# Designing a nanobody against AlpA

The target is the putative DNA-binding transcriptional regulator AlpA from Actinomycetes.

Target sequence: MPRSTMVKRPVVAKAVHDGPEEFLTLAEFCKALKISRQTFYDWRQKGTAPTCHVLPNRQIRIALADYKTWLNERKDVA

Starting nanobody, numbered sequentially along its chain: EVQLVESGGGLVQPGGSLTLSCAASGFTVSDYLTAWYRQAPGKKRELVAGITPLGFRIYMDSVKGRFTISRDNAKNSVYLQMNSLRAEDTAVYYCARIVVSRSGGYRLSFSWGQGTLVTVSS

Predicted complex (target, then binder):
């Protein structure tokens, strides 16, 4: 099927748009929380860091979905 | 002393708009993770939106597309523009600075403002 004739397929704005999934770099995550990269690695080892993705070049990315969930679950009402 | 003072809450009709302001003192807003949370009656305080030092913005799905967080570094202030308001947006809105506690467990530590009430009702 030629794709030009398939344009009729509705694209629901945000639901079906494959917009780029936004990620924080490890550097941005650490800067925002005033922690070292070593502190982040310690958190990963303990299972208390947000879920992250390890890229083929071993760089770490944190999906915004996981970051905001992590923030919302770790409230300290002080 | 760290202080956050929220303002701009009020009574608004469904579909209406409000701008919340958070004036900060004792710290520089662009150096910290700052956020808006809200608490409806009988519910737990929940994240609404956040902004990182480099300007990266975070929104919970319930408000994405309707609310916009921003800051003005010259006024040391954080804002929440709320559009297309709904009854379920009724809550006390709190501004917060978020840092990591150095106590065991590496918990998040929040400095909260007093809150500003937003009521969405016809």
């Amino acid at each position: 099927m030629p794709r030009s004739t398939m344009v009729k397929r509705p694209v629901v704005a945000k639901a079906v748009h494959d917009g780029p999934e936004e990620f924080l770099t490890l550097a941005e995550f650490c800067k925002a929380l005033k922690i070292s990269r070593q502190t982040f690695y310690d958190w990963r080892q303990k299972g208390t860091a947000p879920t992250c993705h390890v890229l083929p070049n071993r760089q770490i990315r944190i999906a915004l979905a996981d970051y905001k969930t992590w923030l919302n679950e770790r409230k300290d009402v002080a | 002393e760290v202080q956050l003072v929220e303002s701009g809450g009020g009574l608004v009709q469904p579909g209406g708009s409000l701008t919340l302001s958070c004036a900060a003192s004792g710290f520089t807003v662009s150096d910290y993770l700052t956020a808006w949370y809200r608490q409806a009656p009988g519910k737990k305080r929940e994240l609404v939106a956040g902004i990182t030092p480099l300007g990266f913005r975070i929104y919970m799905d319930s408000v994405k597309g309707r609310f916009t967080i921003s800051r003005d570094n010259a006024k040391n202030s954080v804002y929440l523009q709320m559009n297309s308001l709904r009854a379920e947006d009724t809550a006390v809105y709190y501004c917060a600075r978020i840092v990591v506690s150095r106590s065991g467990g590496y918990r998040l530590s929040f400095s909260w403002g007093q809150g500003t009430l937003v009521t969405v009702s016809s």

Every structure and binding effect here is a computed prediction, with no experimental measurement behind it.

## The CDR2 side of the interface

We begin with R57E in the nanobody's CDR2, and predicted affinity is about unchanged. The arginine only grazes target L64, and the glutamate finds no lasting partner, which may be why reversing the charge matters so little. The starting design remains the parent, the best design so far, on which each round builds.

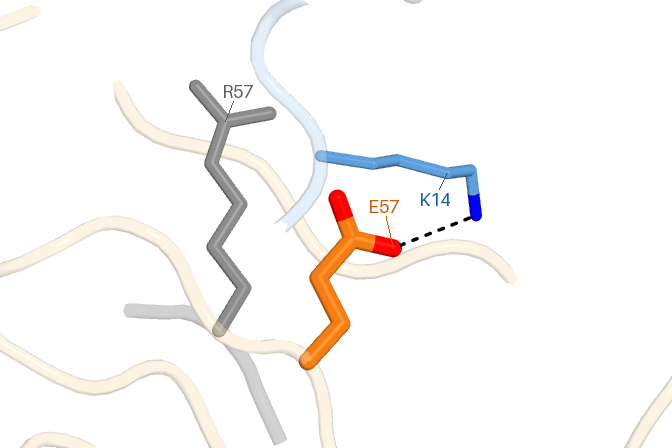
R57E is shown with target K14, with the old side chain in gray, the new one in orange and the target in blue. Each close-up shows one of several predicted models, with close polar atoms joined by dashes; the text follows the consensus of the predictions, so the two can differ.

Next door, F56W also leaves predicted binding about level. The phenylalanine rests against target F23, L24 and L64, whereas the larger tryptophan lies against G19 and P20. Elsewhere, hydrogen bonds form to target W43 and D76, while contacts with target A32 and K75 disappear. It looks like an even trade, and we keep the parent.

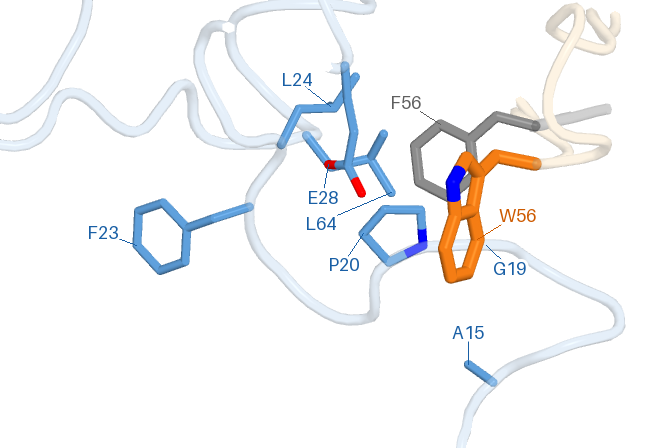
F56W is shown among target A15, G19, P20, F23, L24, E28 and L64.

Y59F, further along CDR2, brings neither a predicted gain nor a loss. This residue hydrogen-bonds to target K68 through its backbone, so removing the side-chain hydroxyl leaves the bond in place. The tyrosine stays.

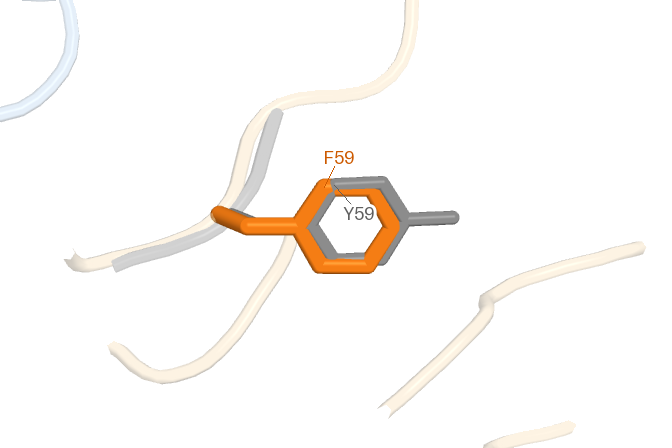
Y59F is shown with no target residue near enough to draw.

Now we try F56I, and predicted affinity rises. Isoleucine keeps the contacts with target L24 and L64 and exchanges F23 for E28. Nanobody M60 comes against target N72, while nanobody T52 loses its hydrogen bond to E28. A compact, branched hydrophobe may fit this patch better than either aromatic side chain. F56I becomes the parent.

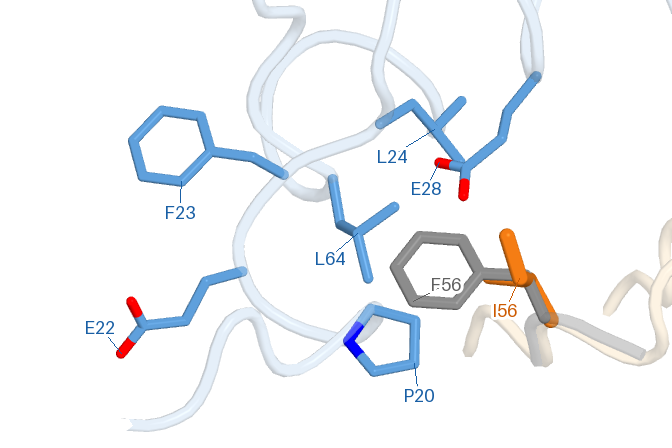
F56I is shown among target P20, E22, F23, L24, E28 and L64.

The next round combines changes in CDR2 and CDR3, L54Y/Y59D/F110A, and the modelled interface fares about the same. Tyrosine at 54 touches target E28 and K31 as leucine does, and aspartate at 59 keeps the backbone bond to K68. Alanine at 110 gives up the ring's contacts with target R74, K75 and D76, and only brushes V77. Nanobody R107 and L108 pick up target D76 and V77 respectively, perhaps compensating, although nanobody K64 nears the like-charged target K68. None of these changes is carried forward.

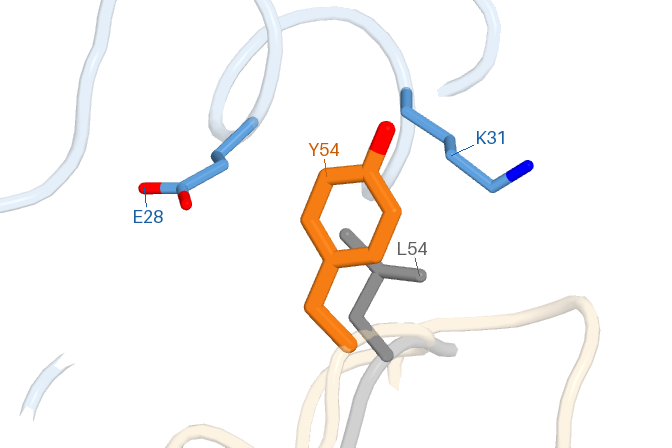
L54Y is shown beside target E28 and K31.

## CDR3 and the target's C-terminal end

With L108Y, predicted affinity holds steady. The leucine nestles against target L33, W70 and R74; tyrosine keeps the latter two and reaches W43 in place of L33. Nanobody V100 gains a backbone hydrogen bond with target L33, and nanobody I56 loses touch with E28. This largely hydrophobic site seems to accept another bulky residue, but the parent keeps leucine.

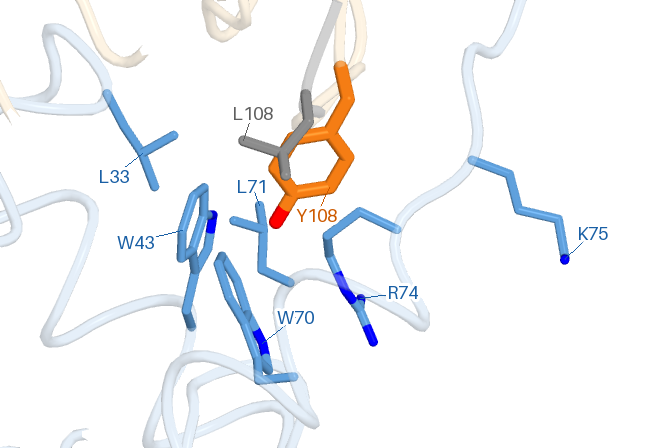
L108Y is shown among target L33, W43, W70, L71, R74 and K75.

Its neighbor's turn comes with S109G, which has no appreciable effect on predicted binding. Serine only skims target D76, and glycine makes no persistent contact, so there is apparently little to lose here. Nanobody Y106 also slips off target T39. The parent stands.

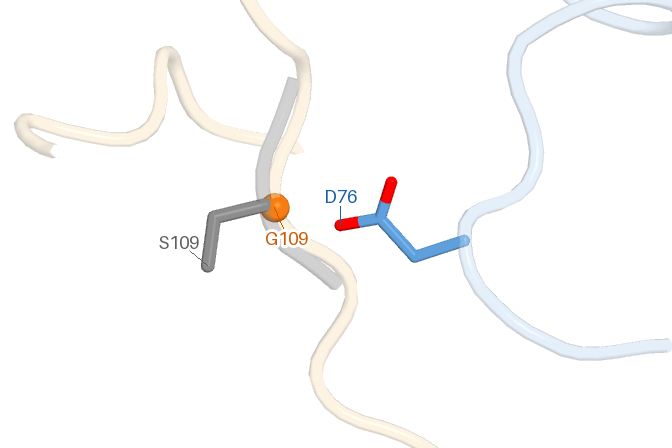
S109G is shown next to target D76.

F110E is predicted to impair binding. The phenylalanine lies along target R74, K75 and D76, where a helix gives way to the tail, but glutamate hardly reaches K75. You might expect an acid to suit those basic residues. However, their long side chains also offer nonpolar surface to a ring, and D76 could repel a carboxylate. We discard the change.

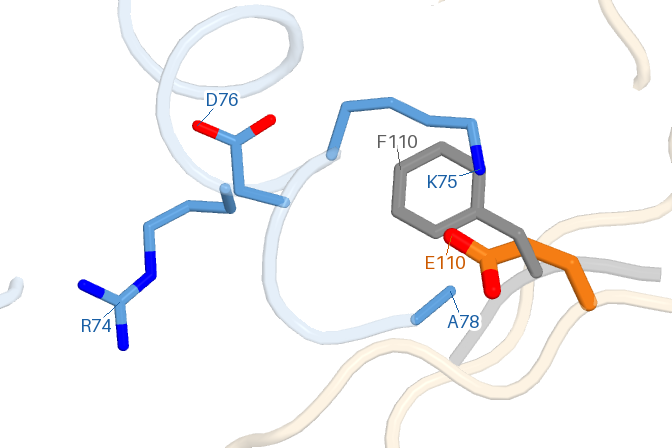
F110E is shown with target R74, K75, D76 and A78.

L108A gives a large predicted loss. Where leucine sits against target L33, W70 and R74, the alanine variant cannot be placed on the target with any confidence, so we have no new contacts to read. Since tyrosine is tolerated, the likely explanation is that a methyl group is too small to fill the site. Leucine stays.

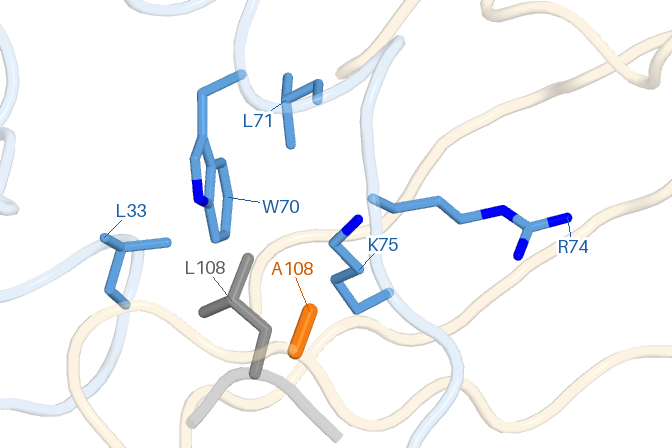
L108A is shown among target L33, W70, L71, R74 and K75.

## Across the three binding loops

Y32D/L33M/I56K, spanning CDR1 and CDR2, is predicted to destabilize the complex severely. In the parent, nanobody Y32 leans on target K34, nanobody L33 on target L71, and I56 on target L24, E28 and L64. The variant has no reliable binding geometry. Putting charges where uncharged side chains provide packing is a plausible cause, but we cannot single out one change. All three are dropped.

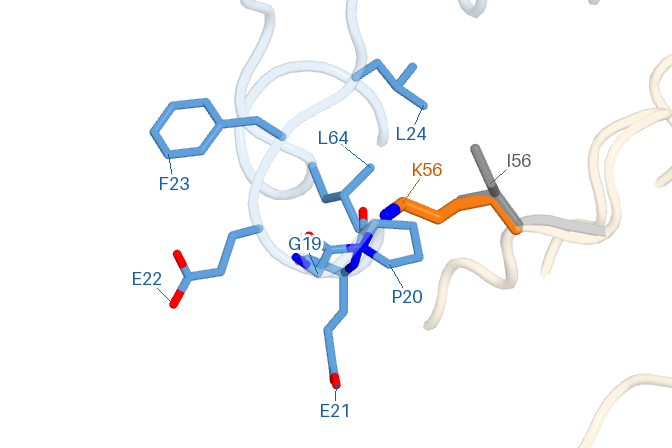
I56K is shown with the variant overlaid on the parent's pose, near target G19, P20, E21, E22, F23, L24 and L64.

Back in CDR3, S109I leaves the modelled interface no better and no worse. Serine's faint contact with target D76 goes, and isoleucine settles against nothing on the target. Extra hydrophobic bulk seems to offer little without a surface to cover, and the parent is retained.

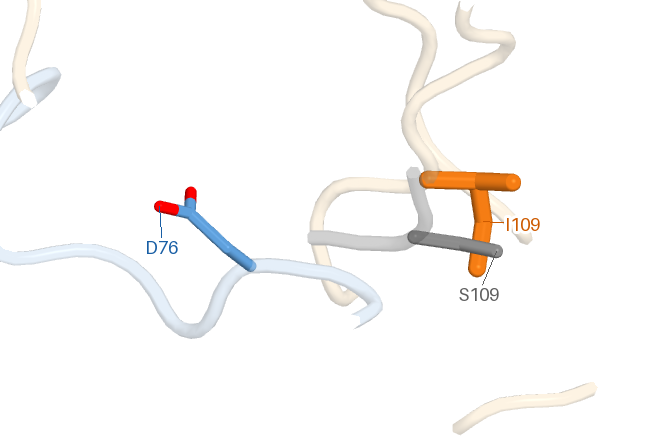
S109I is shown beside target D76.

What about a charge there, S109R? Predicted affinity again stays about the same. Arginine could in principle pair with target D76, but it only grazes it, as serine does. In the nanobody framework, R45 gains contact with target K75 while M60 loses N72. We keep serine.

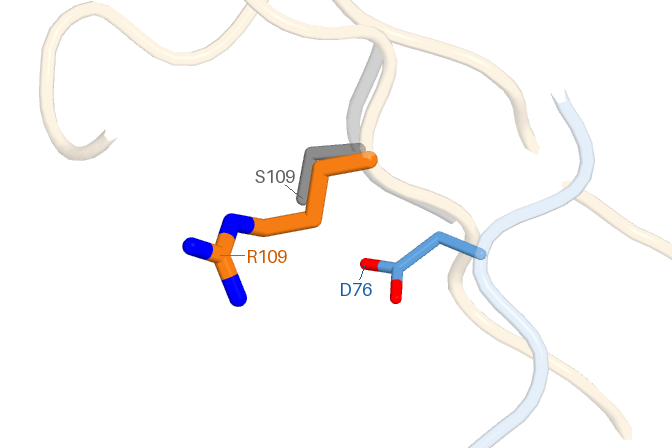
S109R is shown with target D76.

With P53F/I56F/Y59W, all in CDR2, predicted affinity falls sharply. The parent's P53 touches target A32, I56 covers L24, E28 and L64, and the backbone of Y59 bonds to K68. How the variant would dock is too uncertain to describe. It undoes the earlier gain at 56, but the starting design docks with phenylalanine there, so that reversal is probably only part of the story. Replacing a rigid proline and crowding the loop with rings may also contribute. The parent is unchanged.

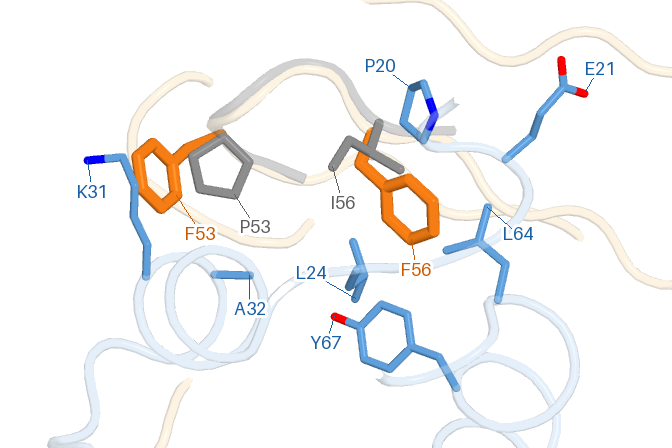
I56F and P53F are shown with the variant overlaid on the parent's pose, near target P20, E21, L24, K31, A32, L64 and Y67.

The next round, V99T in CDR3, is predicted to improve binding. Neither valine nor threonine makes sustained contact with the target, and elsewhere nanobody M60 simply loses target N72. The contacts do not explain this result. A hydroxyl in place of a methyl might influence the loop's shape, but that is conjecture. V99T joins F56I in the parent.

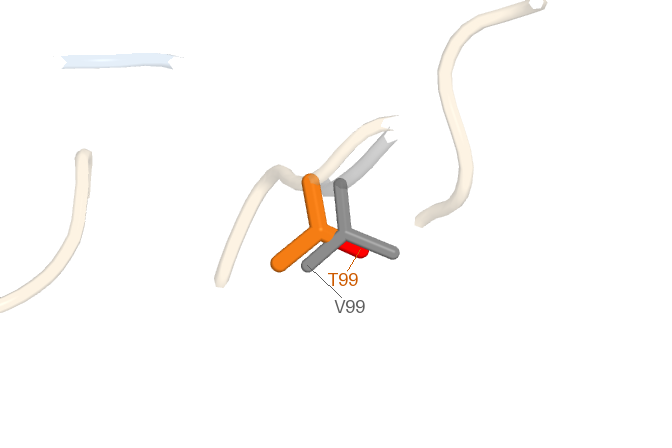
V99T is shown with no target residue close enough to include.

On this parent, L33V/L54R/F110N gives a predicted loss. Nanobody L33 fits against target A32 and L71, whereas the shorter valine only brushes A32 and Y67. At 54, leucine's contact with target K31 gives way to an arginine salt bridge with E28. At 110, packing against target K75 and D76 is replaced by a backbone hydrogen bond to D76.

The surroundings shift too: nanobody L47 and I98 gain target L71, and M60 regains N72, while T52 loses A32 and I56 loses L24 and E28. The new contacts apparently fail to make up for the lost packing, and we set the variant aside.

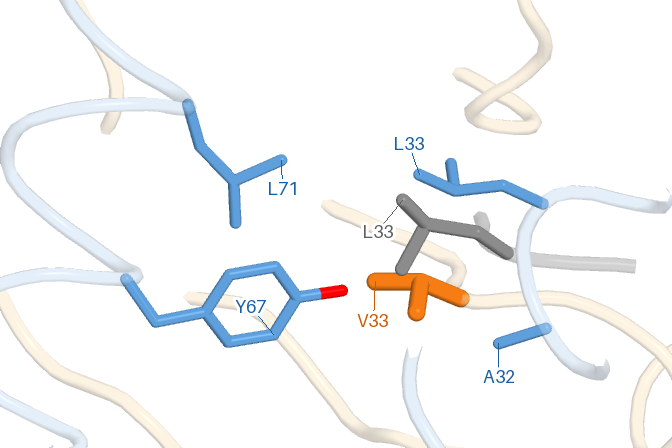
Nanobody L33V is shown among target A32, L33, Y67 and L71.

Now take F110N alone: the modelled interface deteriorates greatly. Asparagine makes only glancing contact with target K75 and D76, where the ring lies snugly, and nanobody I58 loses target L64. Together with F110E, this suggests that a polar side chain is a poor substitute for the ring. Context seems to matter, though, because asparagine costs less in the triple change, and alanine is tolerated alongside L54Y/Y59D. Phenylalanine stays.

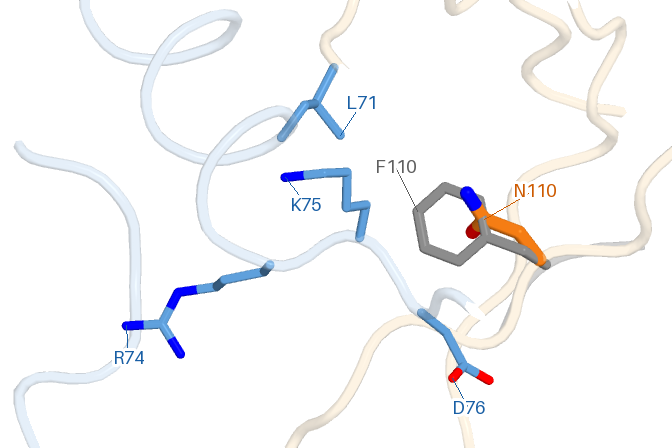
F110N is shown with target L71, R74, K75 and D76.

## The helices bearing target W43 and Y67

Y106D, in CDR3, makes little difference to predicted affinity. Tyrosine lies against target T39 and W43. Aspartate stays with W43, touches and hydrogen-bonds to T48, and adds a backbone hydrogen bond with R74. These polar contacts may offset the missing ring, but the change is not adopted.

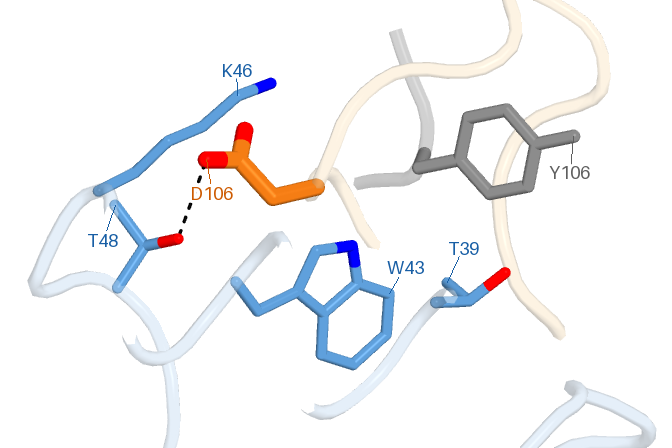
Y106D is shown among target T39, W43, K46 and T48.

D31T/I58F/S109T, one change in each loop, is predicted to stabilize the complex. Threonine at 31 keeps aspartate's backbone hydrogen bond to target K34, and position 109 has no lasting target contact before or after. At 58, isoleucine touches target L64, Y67 and K68, while phenylalanine covers Y67, K68 and L71. Nanobody I56 also lets go of L64. A ring lying along this helix is an appealing explanation, but no variant isolates it, so the gain belongs to the set. All three are kept.

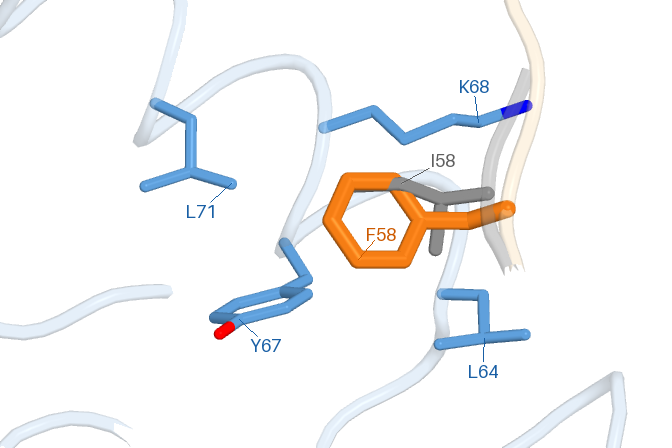
I58F is shown with target L64, Y67, K68 and L71.

## The interface as a whole

The best design overall carries D31T/F56I/I58F/V99T/S109T. It shows a large predicted gain over the start, with moderate confidence in the modelled interface.

Its sequence: EVQLVESGGGLVQPGGSLTLSCAASGFTVSTYLTAWYRQAPGKKRELVAGITPLGIRFYMDSVKGRFTISRDNAKNSVYLQMNSLRAEDTAVYYCARITVSRSGGYRLTFSWGQGTLVTVSS

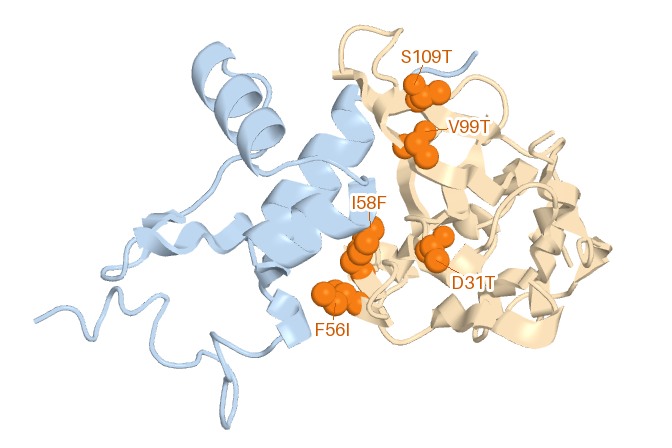
The whole final complex is shown with the target in pale blue, the nanobody in pale orange and the side chains that differ from the start as orange spheres.

So what does AlpA want from a binder? The predictions favor hydrophobic cover for its helices and the start of its tail. Nanobody position 108 needs bulk, leucine or tyrosine, against target W70 and R74, and position 110 is best left as phenylalanine beside target K75. In CDR2, they favor isoleucine over a ring at 56, against target L24. Phenylalanine at 58, along target Y67, K68 and L71, is favored as part of a combination, and threonine at 99 is favored without a direct contact.

Around these positions, nanobody L33 meets target A32 and L71, V100 meets target L33, I35 and W43, and D61 forms a salt bridge with target K68, though none is tested alone. Nanobody positions 31 and 59 bond through the backbone, and 57, 106 and 109 tolerate the single changes tried.

The predictions argue against shrinking 108 to alanine, making 110 polar, adding charges at 32 and 56 together with L33M, or loading CDR2 with several new aromatic side chains at once. In these models, a new salt bridge or hydrogen bond is no guarantee of a gain when packing is given up along the way.